User: The target is acylphosphatase: MMQCLHAFVSGRVQGVWFRQSTVETAVAHGLNGWVRNLDDGRVELMAKGNEHGLLQLEAWLSIGPKLATVAEVKSERLENTEEFDGFVII

The starting binder is a nanobody, numbered sequentially along its chain: EVQLVESGGGLVQPGRSLTLSCAASGFIVSLHEMGWYRQAPGKQRELVAAIDGGITNYADSVKGRFTISRDNAKNSIYLQMNSLRPEDTALYYCAAPYTDRYGRTYWGQGTQVTVSS

The two are predicted to dock like this:
Amino acid sequence: MMQCLHAFVSGRVQGVWFRQSTVETAVAHGLNGWVRNLDDGRVELMAKGNEHGLLQLEAWLSIGPKLATVAEVKSERLENTEEFDGFVII
Amino acid sequence: EVQLVESGGGLVQPGRSLTLSCAASGFIVSLHEMGWYRQAPGKQRELVAAIDGGITNYADSVKGRFTISRDNAKNSIYLQMNSLRPEDTALYYCAAPYTDRYGRTYWGQGTQVTVSS
């Protein structure tokens, strides 16, 4: 069953390769969606795929790339039917 | 066609400095986060510095010694490496997160830095 994960990541998460690392992780797990920096310093993402892929991405978000310091991941599962083409930085 | 061309590597003694350059073509460096990676023999490639707009961040092992910078007119990024140590010996790569829909990272060919007595 395809679901969507909507997440906000707080901490030292901008300028640390977070967005590109998210894309690489998401693609490795067969997920589509997007990731972006927010003006308040957070990273926001939407990912769509199977449960296993979403669990792997969500677990990774709590770690982030090596340069990052992740303070908090706020996430929720959505039954969003929006289609995404690949996984992109917006 | 995106190309990233690193230069400035070499053999230096411990305590010395080098400046690495990465010239980009087919890609506008000012619009994207850019990074320097390195890969020592037998080790995994690691991100050592990143620049995104006015934000720079560094790996703990190089903080205070390395400085990433950007020259938008030359469409280039740089890595100033001071107080070099033998453990900085590695192949250094410029990386760009130019996103096709498949999340590929663009890499340069790398430039070798060797720090030894």
């Amino acid at each position: 069953m395809m679901q969507c994960l909507h997440a906000f990541v707080s901490g030292r998460v901008q300028g640390v390769w977070f967005r590109q690392s998210t894309v690489e992780t998401a693609v490795a797990h067969g997920l589509n969606g997007w990731v972006r920096n927010l003006d308040d310093g957070r990273v926001e993402l939407m990912a769509k795929g199977n449960e296993h892929g979403l669990l792997q991405l969500e677990a990774w978000l709590s770690i982030g790339p090596k340069l990052a310091t992740v303070a908090e991941v706020k996430s929720e599962r959505l039954e969003n039917t929006e289609e995404f083409d690949g996984f992109v930085i917006i | 066609e995106v190309q990233l061309v690193e230069s400035g590597g070499g053999l230096v003694q411990p305590g010395r400095s080098l400046t690495l350059s990465c010239a980009a073509s087919g890609f506008i460096v000012s619009l994207h986060e850019m990074g320097w990676y390195r890969q020592a023999p037998g080790k995994q490639r690691e991100l050592v510095a990143a620049i995104d707009g006015g934000i720079t961040n560094y790996a703990d092992s190089v903080k205070g010694r390395f400085t990433i910078s950007r020259d938008n007119a030359k469409n280039s990024i740089y890595l100033q490496m001071n107080s070099l140590r033998p453990e900085d010996t590695a192949l250094y790569y410029c990386a760009a997160p130019y996103t096709d829909r498949y999340g590929r990272t663009y890499w340069g060919q790398g430039t070798q830095v060797t720090v030894s007595s």

Model: All structures and outcomes here are computed predictions, with no laboratory measurement behind them.

User: The first trial is D52→Y in the binder's CDR2, where the aspartate forms a salt bridge with target R19 and a hydrogen bond with target N37. Would you expect this to destabilise the complex?

Model: Yes, it is likely much less stable, and the starting design remains the template. No reliable pose emerges, but tyrosine removes the charge and may be too bulky.

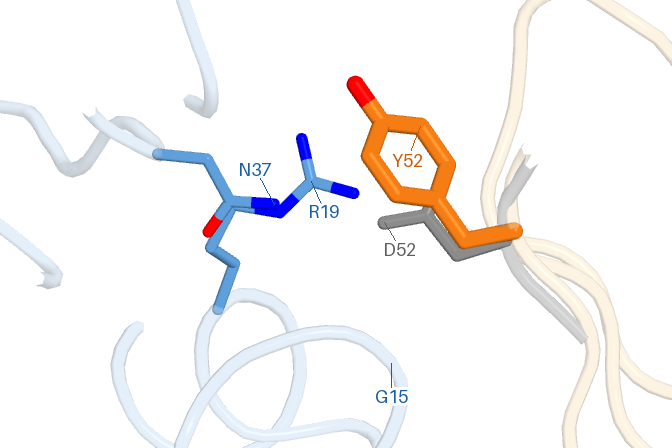
Binder D52→Y beside target G15, R19 and N37, with the old side chain gray, the new one orange and target residues blue. These views use one predicted model apiece and draw its polar contacts as dashes; the description keeps to bonds found in a majority of the models.

User: Would P97→S, replacing a CDR3 proline that rests against target W17 and Q20, hurt the predicted grip?

Model: No, it should improve it, and this becomes the template. Serine keeps both contacts and adds a hydrogen bond to Q20, which may outweigh a lost salt bridge between binder E46 and target K66.

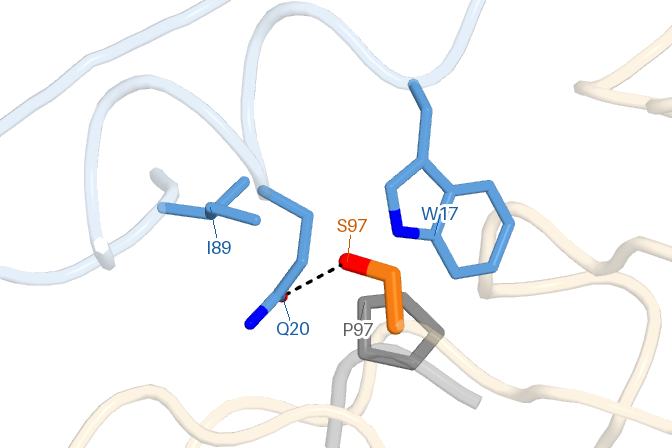
Binder P97→S with target W17, Q20 and I89.

User: Binder M34, in CDR1, only grazes target W17. Should M34→F count as a downgrade?

Model: Yes, a large predicted downgrade. The binder cannot be placed with confidence; perhaps the rigid ring distorts its fold near W17.

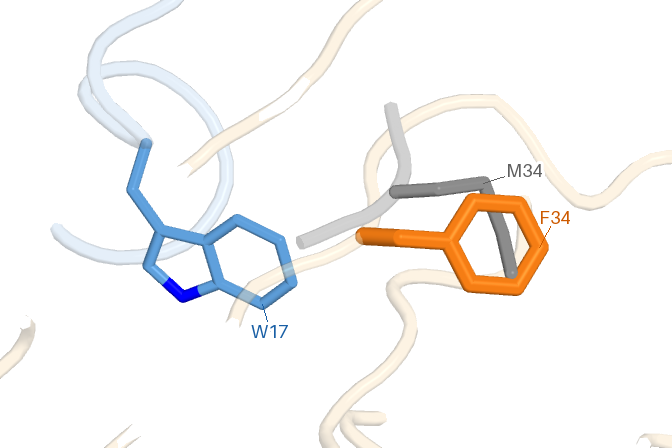
Binder M34→F near target W17.

User: D52→G removes the binder side chain that pairs with target R19 and N37. Is predicted binding stronger or weaker?

Model: Far weaker, with no dependable pose. Since glycine adds no bulk, the aspartate's own interactions probably matter.

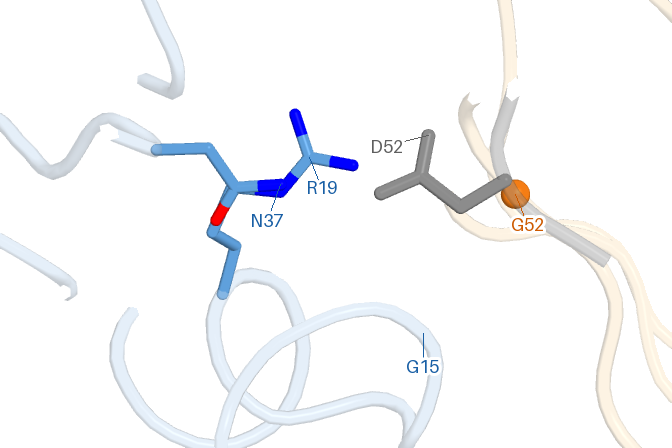
Binder D52→G with target G15, R19 and N37.

User: Binder D52 holds target R19 and N37, while binder R101 brushes target G86. Would D52→N with R101→T destabilise the complex?

Model: Yes, likely severely, and the new contacts are uncertain. Asparagine keeps the shape without the charge, which points to the salt bridge, although R101→T could contribute.

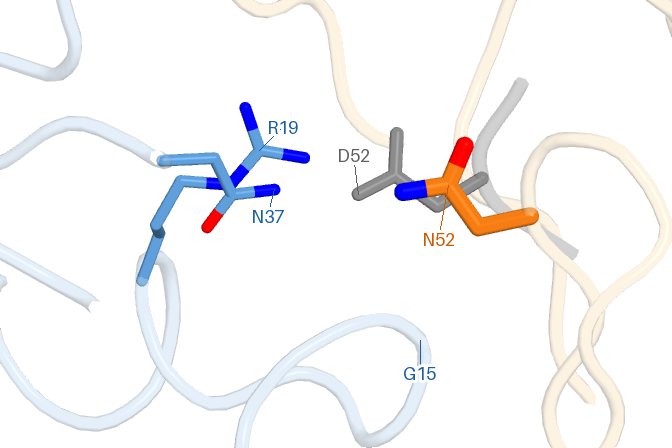
Binder D52→N with target G15, R19 and N37.

User: In CDR3, Y98 lightly touches target Q20, as R101 does target G86. Would Y98→L with R101→G hurt the modelled grip?

Model: No, it should improve it, and both enter the template. L98 just reaches target I89, and G101 target V88. Such faint contacts do not explain the gain, and neither replacement can be credited alone.

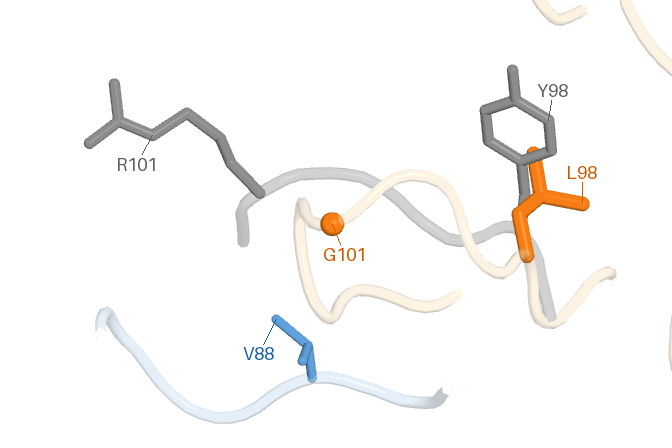
Binder Y98→L and R101→G with target V88, the old binder overlaid on the new pose.

User: Is A96→Y, at a CDR3 alanine in marginal contact with target W17, a downgrade from the template?

Model: Yes, a steep one is predicted. No trustworthy pose results, possibly because a large ring does not fit at the base of the loop.

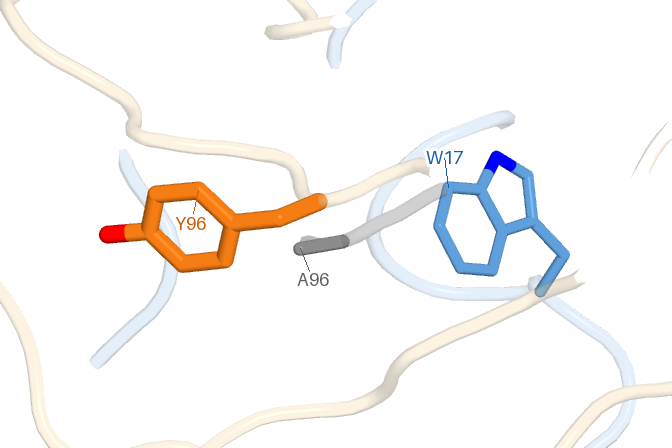
Binder A96→Y near target W17.

User: Binder D52 pairs with target R19 and N37, and T105 in CDR3 hydrogen-bonds to target W17 and E24. Is D52→E with T105→V expected to bind more strongly or more weakly?

Model: Much more weakly, by prediction. E52 keeps both interactions, while V105 lies against target W17 and Q20 without hydrogen bonds. The longer acid may strain the fit, the lost hydroxyl may matter, or both.

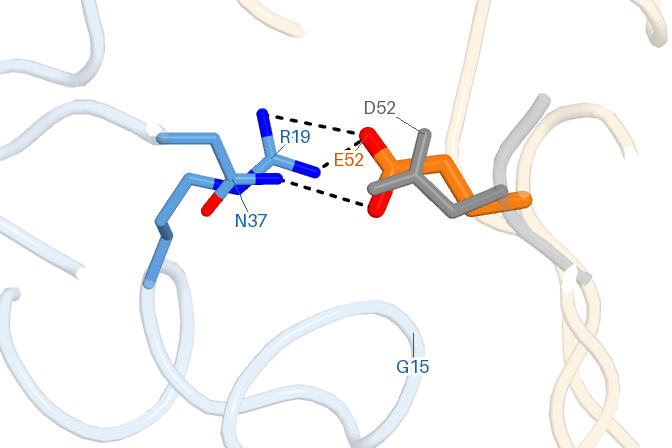
Binder D52→E with target G15, R19 and N37.

User: Binder G35, in CDR1, skims target W17. Would you expect G35→E to destabilise the complex?

Model: Yes, it is likely greatly destabilised. The pose is unresolved, but a charged side chain could crowd the space the tryptophan occupies.

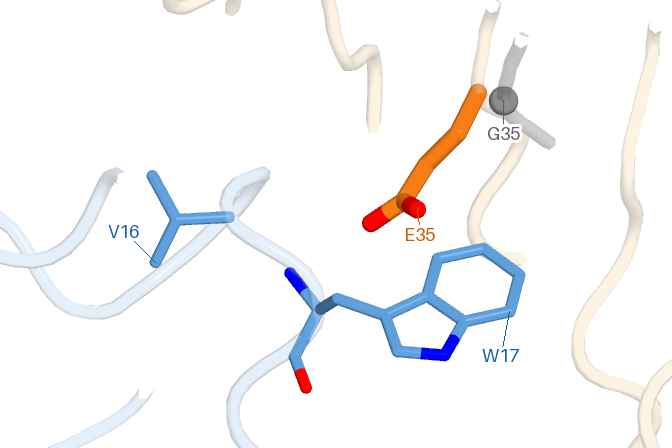
Binder G35→E with target V16 and W17.

User: Binder S97 touches target W17 and hydrogen-bonds to target Q20, and binder T105 bonds to target W17 and E24. Would S97→D with T105→V loosen the predicted grip?

Model: Yes, binding should weaken sharply, and no convincing pose remains. Burying a charge beside W17 and losing the threonine's hydrogen bonds are both plausible costs.

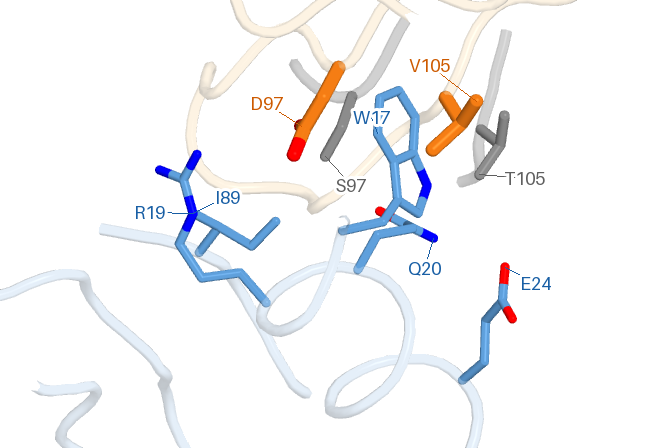
Binder S97→D and T105→V with target W17, Q20 and E24.

User: Next come R104→Q, where the binder's arginine grazes target Q20, and T105→A, at the threonine bonded to target W17 and E24. Is that a downgrade?

Model: No, it is predicted to be a lateral move, so the template stays. Q104 still grazes target Q20, and A105 sits against it. Binder T99 and Y102 gain contacts with target I90 and V88 respectively, and binder D100 gains a backbone hydrogen bond with target I89. These may offset the lost bonds.

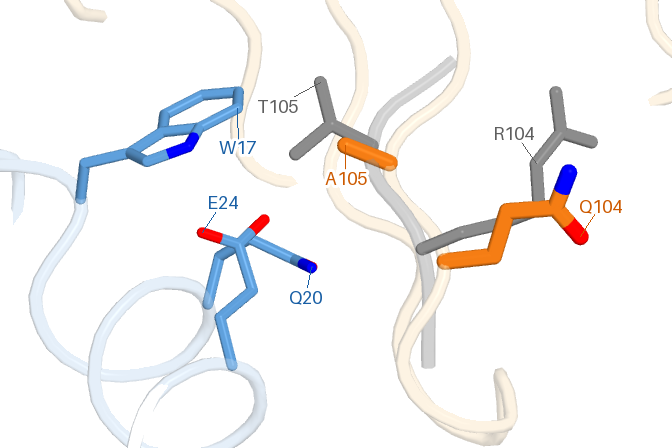
Binder R104→Q and T105→A with target W17, Q20 and E24.

User: D52→T changes the binder's partner for target R19 and N37, and G101→M a glycine just reaching target V88. Together, do they give a stronger or weaker predicted binder?

Model: A far weaker one is expected. T52 hydrogen-bonds to R19 but loses the salt bridge and the N37 bond, and M101 finds no lasting contact. Binder T99 and D100 again engage target I90 and I89, apparently too little to make up for the missing charge.

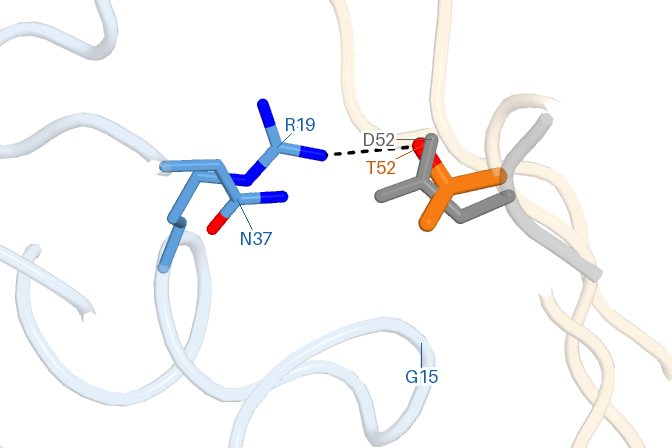
Binder D52→T with target G15, R19 and N37.

User: Binder E33, in CDR1, lies against target G15 and W17, hydrogen-bonds to the backbone of target V16 and W17, and forms a salt bridge with target R19. Binder R104 brushes target Q20. Would E33→D with R104→N destabilise the complex?

Model: Yes, likely by a wide margin. D33 keeps the salt bridge and W17 packing but loses G15 and the backbone bonds. N104 still brushes Q20, to which binder T105 gains a hydrogen bond. The shorter acid probably lacks the reach, though it is not tested alone.

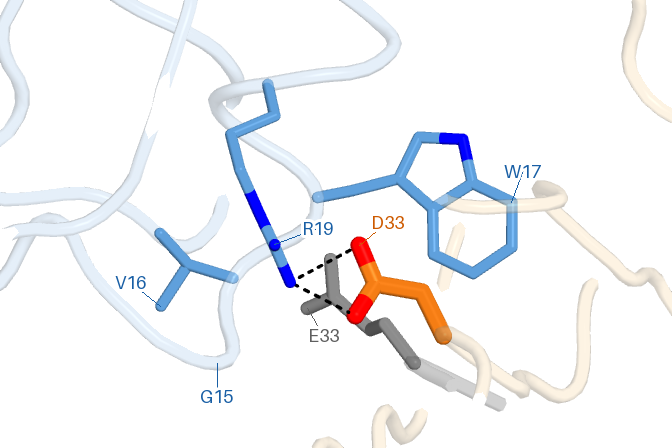
Binder E33→D with target G15, V16, W17 and R19.

User: Binder S97 contacts target W17 and hydrogen-bonds to target Q20, which also bonds to the backbone of binder G103. Would S97→L with G103→P hurt the modelled grip?

Model: Yes, it should weaken greatly. L97 meets target W17, Q20 and I89, and P103 meets target V23, V88 and I89, but both Q20 bonds vanish. Binder Y37 also loses its packing and hydrogen bond with W17, and binder D52 its bond to target N37. The added bulk may shift the binder off its anchors.

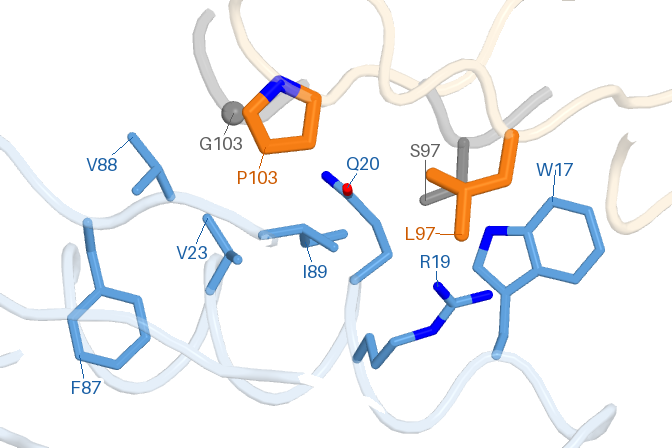
Binder S97→L and G103→P with target W17, Q20, V23, V88 and I89.

User: In CDR3, T99 rests on target I89, and Y102 has no consistent target contact. Should T99→I with Y102→P be considered a downgrade?

Model: No, a predicted upgrade, and the new template. I99 covers target I89 and I90, binder D100 pairs backbone to backbone with I89, and P102 makes no steady contact. Isoleucine plausibly suits this hydrophobic patch and proline may stiffen the loop, but their effects are not separated.

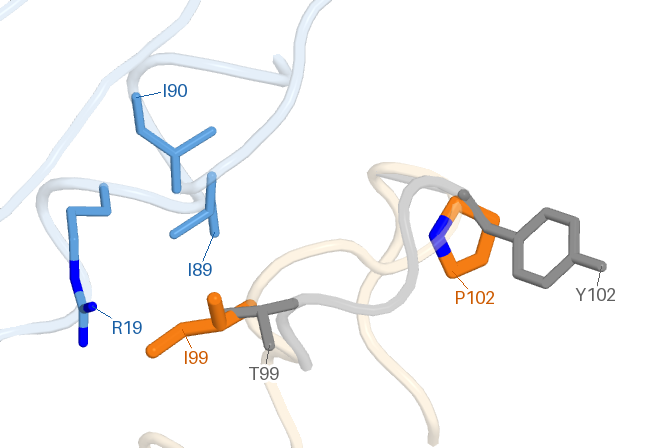
Binder T99→I and Y102→P with target R19, I89 and I90.

User: Binder G35 skims target W17. N57, in CDR2, lies against target R12, G15 and V16 and hydrogen-bonds to the backbone of target Q14 and G15. Is G35→N with N57→G predicted to be stronger or weaker?

Model: Far weaker in the prediction, with no settled pose. Crowding W17, losing the backbone bonds, or both could be responsible.

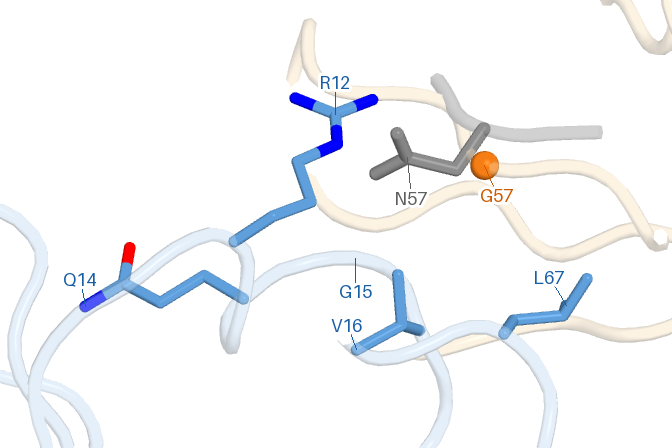
Binder N57→G with target R12, Q14, G15 and V16.

User: Would G103→P alone, where the binder's backbone hydrogen-bonds to target Q20, destabilise the complex?

Model: No, stability likely stays about the same, and the template is kept. Proline trades that bond for light contacts with target Q20, V23, V27 and F87. This suggests that S97→L, or the combination, caused the earlier loss, although the template has since changed.

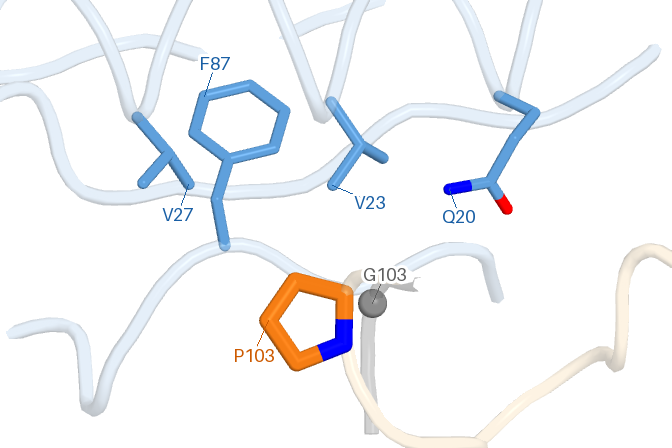
Binder G103→P with target Q20, V23, V27 and F87.

User: Which design is best overall, and what does this target want?

Model: The design carrying P97→S, Y98→L, T99→I, R101→G and Y102→P is predicted to bind far better than the start: EVQLVESGGGLVQPGRSLTLSCAASGFIVSLHEMGWYRQAPGKQRELVAAIDGGITNYADSVKGRFTISRDNAKNSIYLQMNSLRPEDTALYYCAASLIDGPGRTYWGQGTQVTVSS

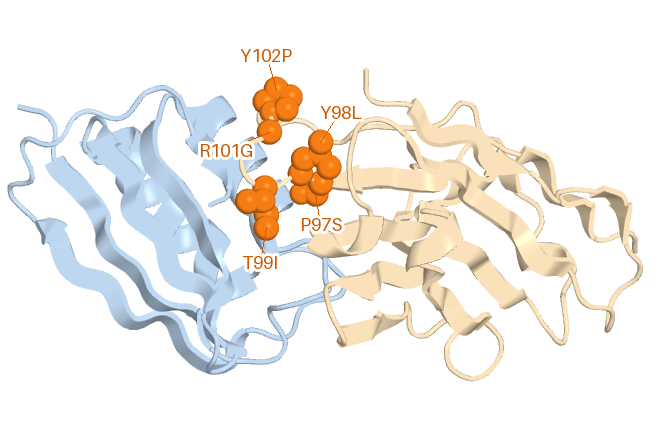
The final complex, with the target pale blue, the binder pale orange and side chains that differ from the start as orange spheres.

The predictions favor two binder acids facing target R19: glutamate at 33, long enough to reach the target backbone, and aspartate at 52, which also bonds to target N37. Every variant at 52 fares far worse, alone or paired. They also favor keeping binder Y37, L47 and A95 around target W17, and binder N57 bonded to the backbone of target Q14 and G15.

The predicted gains all lie in CDR3: a small hydrogen-bonding serine at 97 for target Q20 and, as part of a pair, hydrophobic isoleucine at 99 for target I89 and I90. Binder positions 101 to 104 tolerate change, and 105 accepts alanine alongside R104→Q, although both pairs containing valine there fare badly.

The predictions argue against altering either acid, putting aromatic rings at binder 34 or 96, adding a side chain at 35 and, less certainly, placing bulk or charge at 97. Residues that hardly touch target W17 may still shape the space it needs.